# Shaping a minibinder for CoA transferase subunit A

The target was CoA transferase subunit A from unclassified Candidatus Rokubacteria.

Target sequence: MNALQAGVMNVPFAPVRGLLHTDYMKVRPDFRTMANPYDPSEEIALVPAIAPDVAVFHGFRGDRAGNVVTSGALDAKLIAQASRVTIATVEEVVDADLAREPHTGALVSGIHVTAVVEVPRGAHPTACAGYYADDVEHIREYLRAAAADETFRAYLARYVLGTRDHAEYLARVAEGRVAVASGP

Starting binder: GPRVVLPNATREELREVHERLLESPPSGFVPPALVQQLKEIVRRVASLDPQDFVRRLLRNHDFFRRDFFRR

The predicted pose of the binder on its target:
């Protein structure tokens, strides 16, 4: 979070207290340290600001101006402001002017949104409030597959590399359930 | 079919951005839903082969977190 907020505030790094003298510092050479200028007996870590080239979030509705209604979470607004390119996927694109309509979420202004792509069920297997719940069965399949490298590679081959688009992915998920249900 | 709105970019600009993402991929966590969103975005707006894009992205194994749904 601190690195993302530094990017939004257009500063090059954020101070962090929790990483000193850990093996994490050895694997992240982009982190630096300095004495705290207000307490020189304290050493603090400096993490680079995050300024992502591309950010993606999922929302409920988008309009032709790029306005997006999404959940009330602050992260989508911060991500859109900090990123050079922000792409929203949405459950539906509408012709209405969302800046003028009442809505039950947060509005991300279209000036921060580069593109809006209509992807129904695009948050699957996670929930989209008001549209669909978590797909618990698929999340469990993911967790079982993630237990080992070979099974995780098979999951990726079946669902990620073996499908061309989101509709085919969703169809593949549905096929798995039919096969399981028909087995004694 | 499903709609695309490009209020602030051309398709060529988006293709170039996604190619730069492959040169400097984010480290750390990417949930399965985000990977599917990226495939659809690449297919629809960036004029890149979505399977090739994901295969190149997956060469950075840290891109997927196996314990995303655990806590």

All structures and outcomes here were computed rather than measured, with each effect judged by comparing predicted interfaces.

## The helices and nearby loops

The first variant made the replacement L14→V in the binder's first helix, where leucine grazed target V85, I87, T114 and A115. It was predicted to boost binding greatly and became the parent sequence. Valine only brushed target I87 and T114, while binder V35 and K39 gained packing against target V160. The smaller side chain may have let the binder settle more comfortably.

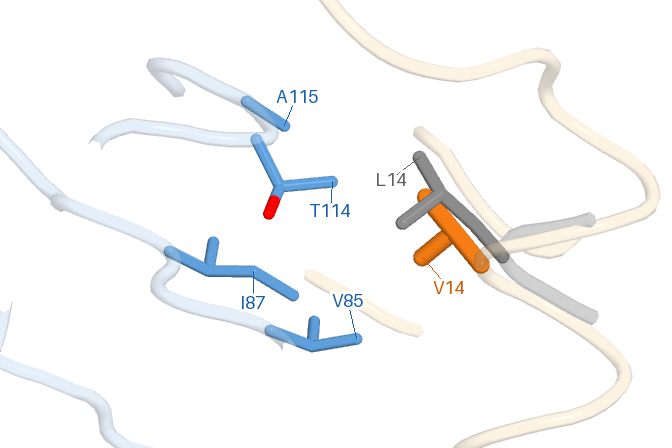
L14→V beside target V85, I87, T114 and A115, with the old side chain gray, the new one orange and target residues blue. In every panel, a dashed line is a polar contact in that particular model; only those that persist from model to model count as bonds in the text.

In the second helix, Q36→L replaced a glutamine that hydrogen-bonded to the target's Y159 backbone and rested against its Y169. The variant ranked lower. Leucine lay against target V160 and Y169, but in this setting the packing apparently did not repay the lost hydrogen bond.

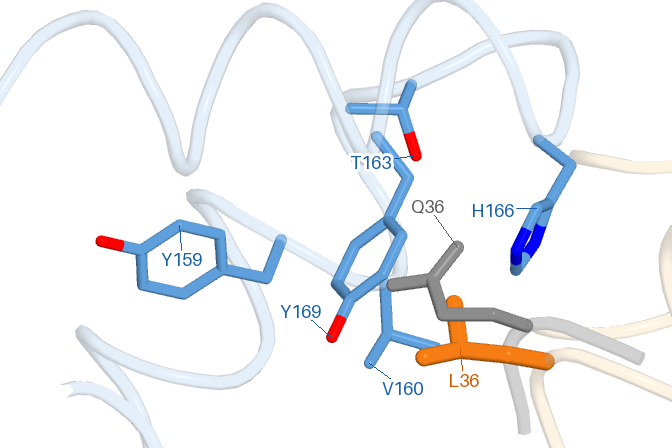
Q36→L with target Y159, V160 and Y169.

F29→Y, L58→Y and R66→K came together. F29 had skimmed target V27, L58 had leaned on target L156, and R66 had formed a salt bridge with target D149. The result was a large predicted loss. Y58 kept its partner, Y29 had no stable contact, and K66 lost the bridge despite its positive charge, which may have contributed.

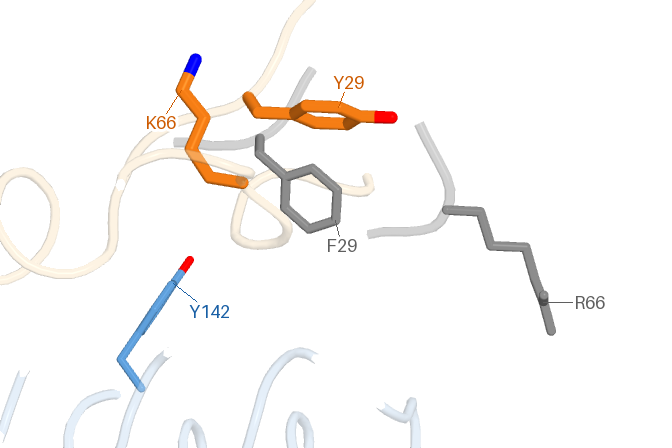
R66→K and F29→Y with target Y142, the old binder overlaid on the new pose.

The next variant combined A33→G, L38→M and R70→Q. A33 had sat against target A123, L38 had grazed target V56, and R70 had no regular partner. The set was predicted to diminish binding. Only Q70 reached the target, lightly, at Y24. Glycine gave up alanine's contact and may have loosened the helix, though its effect was not isolated.

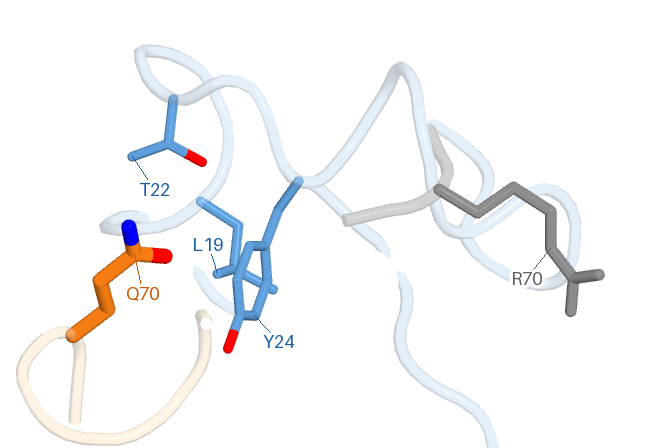
R70→Q with target L19, T22 and Y24, the old binder overlaid on the new pose.

R65→G removed a tail arginine that paired with target D149 and rested on target F152. It was predicted to be tolerated, with little change, and was not kept. Glycine made neither contact; perhaps neighboring binder R66 was partner enough for the aspartate.

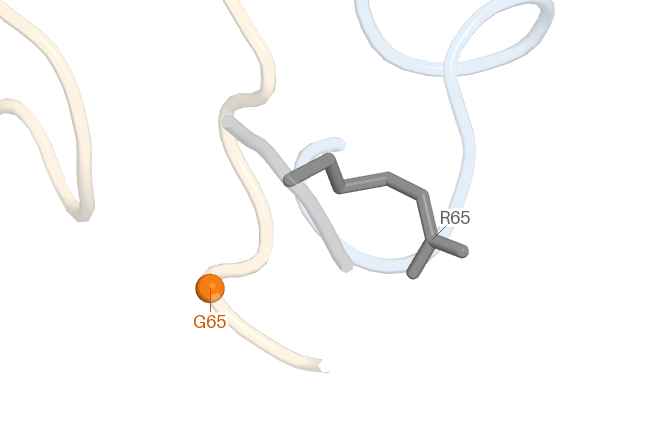
R65→G, with the old binder overlaid on the new pose.

## Around the N-terminal strand

V4→M changed a strand residue lightly touching target V116 and V117. This variant ranked far lower and could not be placed reliably on the target. Valine's branched shape favors strands, so it may have supported the backbone pairing on either side.

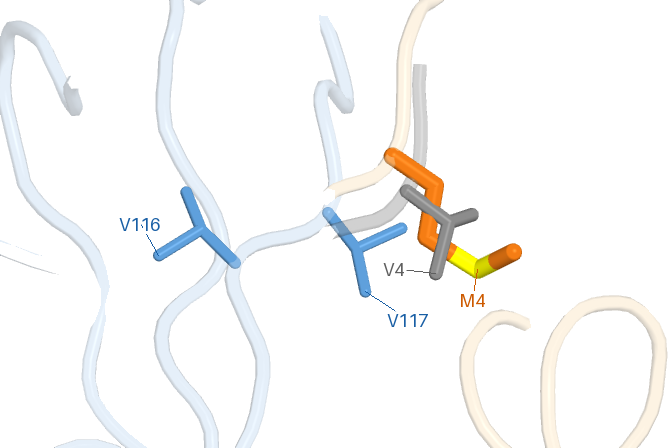
V4→M with target V116 and V117.

Just beyond the strand, N8→Y replaced an asparagine that hydrogen-bonded to the target backbone at G110 and V113. The replacement was predicted to be damaging. Tyrosine lay against target G110 and I111 without either bond, suggesting that a short amide suited these backbone groups better than a ring.

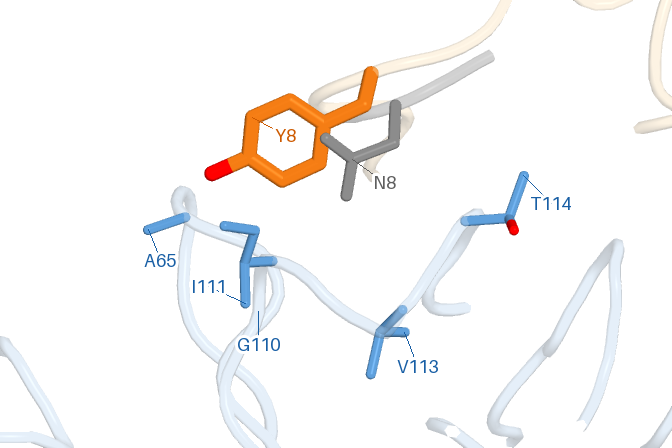
N8→Y with target G110, I111 and V113.

V5→A, V17→A and Q51→N each shortened a side chain. V5 had contacted target R64 and paired backbones with target V116, while V17 had touched target V54 and V85. Q51 had hydrogen-bonded to the target's L161 backbone and lain along its T163 and R164. The trio brought a predicted gain and entered the parent sequence. A5 kept both interactions, A17 retained target V85, and N51 kept the hydrogen bond while packing against target L161. These contacts did not readily explain the gain.

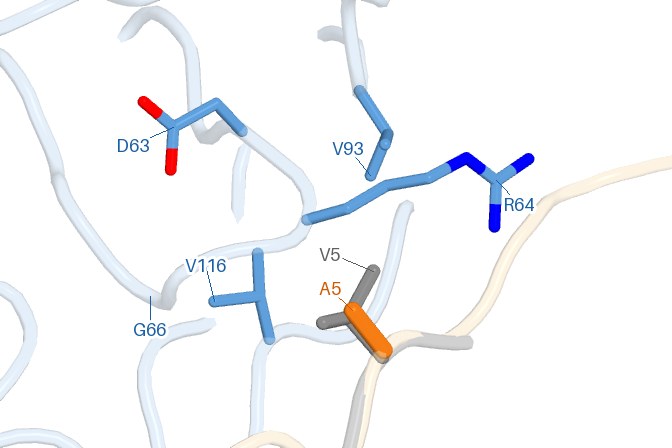
V5→A with target R64, V93 and V116.

## The second helix and its approach loop

V30→N altered a loop residue with no lasting target contact. Predicted binding diminished. Asparagine only brushed target Y142, and the contacts offered no clear cause.

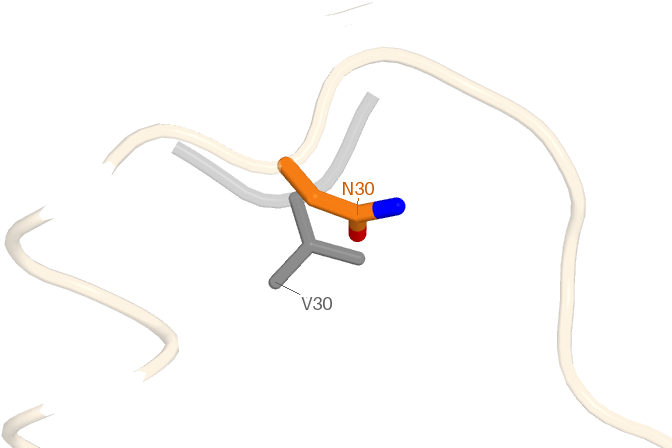
V30→N in close-up.

P31→R, P32→I and A33→G rewrote the entrance to the helix. P31 had met target Q5, P32 target P125 and Y142, and A33 target A123. Together they were predicted to be very damaging. Of those contacts, only the one to target Y142 survived. Losing two rigid prolines while adding a glycine plausibly made this turn too flexible.

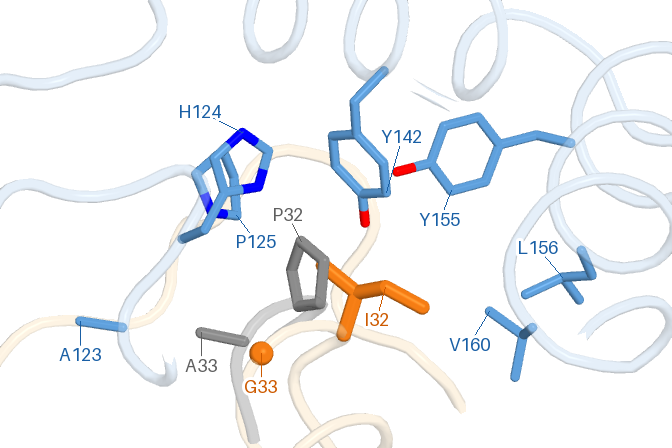
P32→I and A33→G with target A123, P125 and Y142.

H18→F, L21→W and K39→Y introduced large aromatic side chains. H18 and L21 had rested on target V54, while K39 had hydrogen-bonded to the target's V160 and T163 backbones and T163 side chain. A steep predicted loss followed. F18 added target I87, W21 made only glancing contact, and Y39 shifted to target R164 and D165. Losing lysine's hydrogen-bond network was one likely factor, though the added bulk may also have mattered.

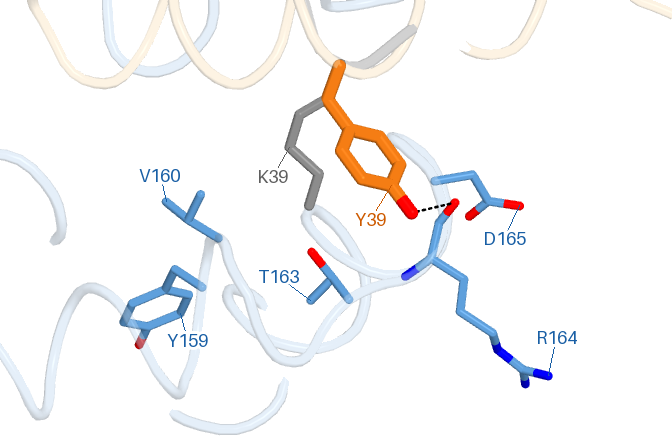
K39→Y with target V160, T163, R164 and D165.

Another variant joined L34→M, R43→Q and F69→G. L34 had touched target V56, R43 target D165, and F69 the hydrophobic target patch of I139, Y142 and L143. It ranked below the parent sequence. M34 and Q43 kept only faint contacts and G69 had no steady one, so thinner packing at any of these sites could have been responsible.

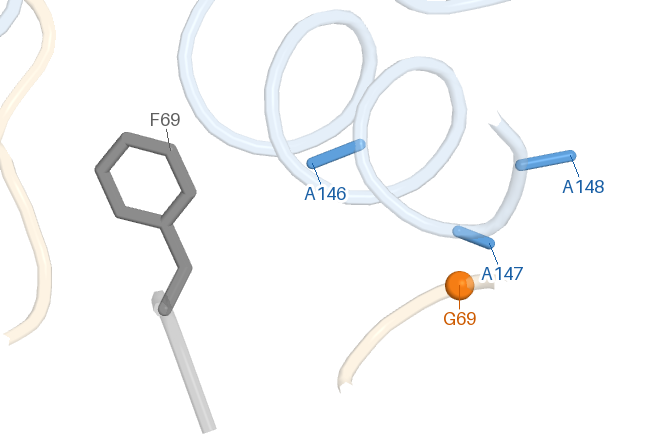
F69→G with target A146, A147 and A148, the old binder overlaid on the new pose.

## Facing target V160 and Y169

A9→G, Q36→L and V54→A were tried together. Binder A9 had grazed target T114, Q36 had engaged target Y159 and Y169, and binder V54 had pressed against target V160 and L161. The combination was predicted to be advantageous and became the parent sequence. G9 and A54 touched the target lightly, and L36 again met target V160 and Y169. The binder also shifted, bringing its P32 against target F152 and Y155. Since Q36→L alone had ranked lower, its effect probably depended on context; the smaller A54 may have made room for the shift.

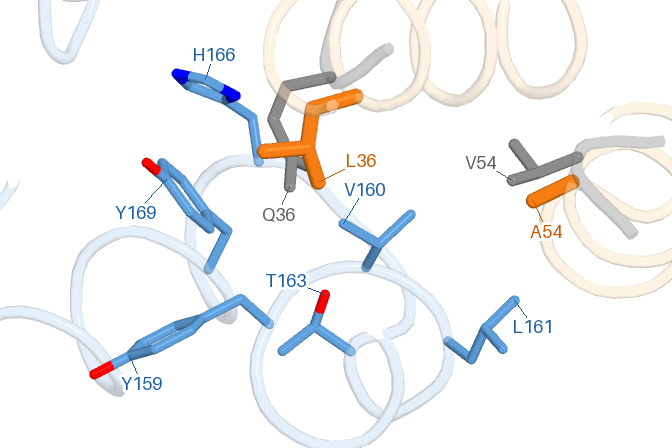
Q36→L and V54→A with target V160, L161 and Y169.

L6→S, L36→I and R43→Y followed. L6 had skimmed target T114 and A115, L36 had sat on target V160 and Y169, and R43 had contacted target D165. The variant ranked much lower. No dependable binding arrangement emerged, so contacts could not identify the cause, although isoleucine generally suits helices less well than leucine.

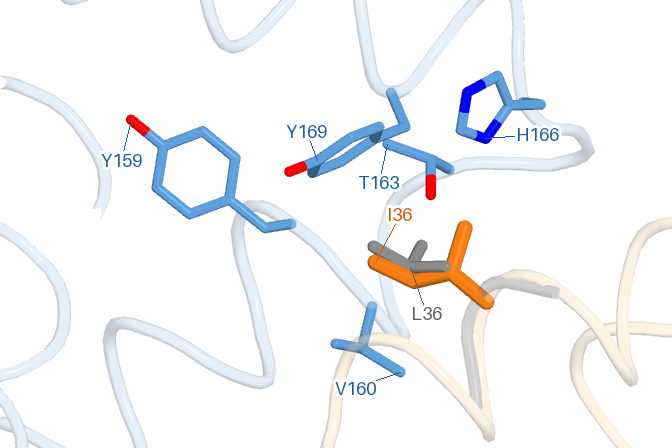
L36→I with target V160, H166 and Y169.

## Along the second helix

A33→S added a hydroxyl to a residue that now only brushed target H124 and P125. Predicted binding was essentially unchanged, and alanine stayed. Serine made the same light contacts, apparently gaining nothing from its polarity.

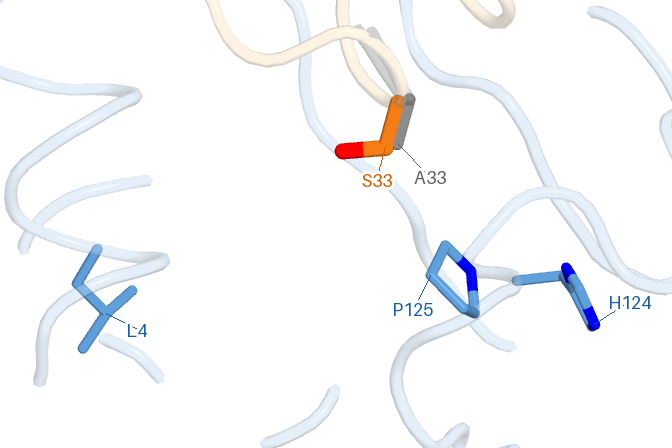
A33→S with target L4, H124 and P125.

P2→L and I41→V were then combined with A33→S. P2 had grazed target E118, I41 had nestled among target V56, I87 and T89, and A33 had skimmed target H124 and P125. The set ranked about level with the parent sequence and was not adopted. L2 packed against target E118 and P120, V41 kept only target I87, and S33 behaved as before. Packing gained may have offset packing lost.

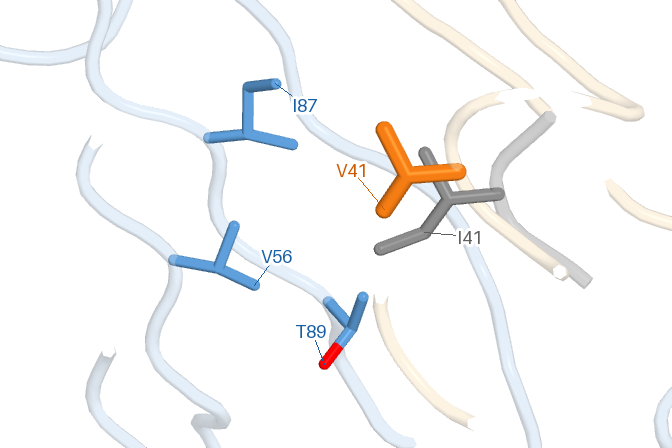
I41→V with target V56, I87 and T89.

## The whole interface

The best design carried V5→A, A9→G, L14→V, V17→A, Q36→L, Q51→N and V54→A. It ranked far higher than the start, with a confidently predicted interface.

Final sequence: GPRVALPNGTREEVREAHERLLESPPSGFVPPALVLQLKEIVRRVASLDPNDFARRLLRNHDFFRRDFFRR

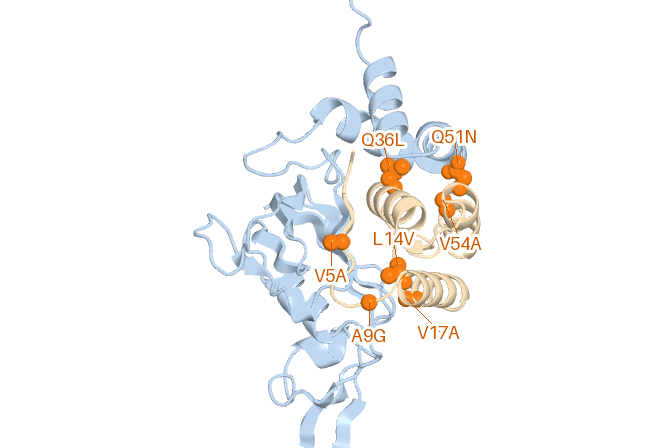
The final complex, with the target pale blue, the binder pale orange and side chains that differ from the start as orange spheres.

The predictions favored a binder whose strand paired with target V116 and E118, with valine at position 4 and a short hydrogen-bonding amide at 8. The second helix carried much of the remaining interface. Binder P32 sat among target aromatics, L36 met target V160 and Y169, and I41 met the target's hydrophobic strand residues. Polar Q37, K39, E40 and R44 on the binder supplied hydrogen bonds, mostly to the target backbone, while its R66 paired with target D149. Several of these roles rested on modelled contacts or grouped replacements alone.

Smaller side chains were favored at binder position 14 and, within combinations, at 5, 9, 17, 51 and 54, while leucine at 36 ranked higher only alongside other changes. The predictions argued against methionine at 4, asparagine at 30, sets that made the second helix's entrance more flexible, and variants that put aromatic rings in place of the hydrogen-bonding side chains at 8 or 39.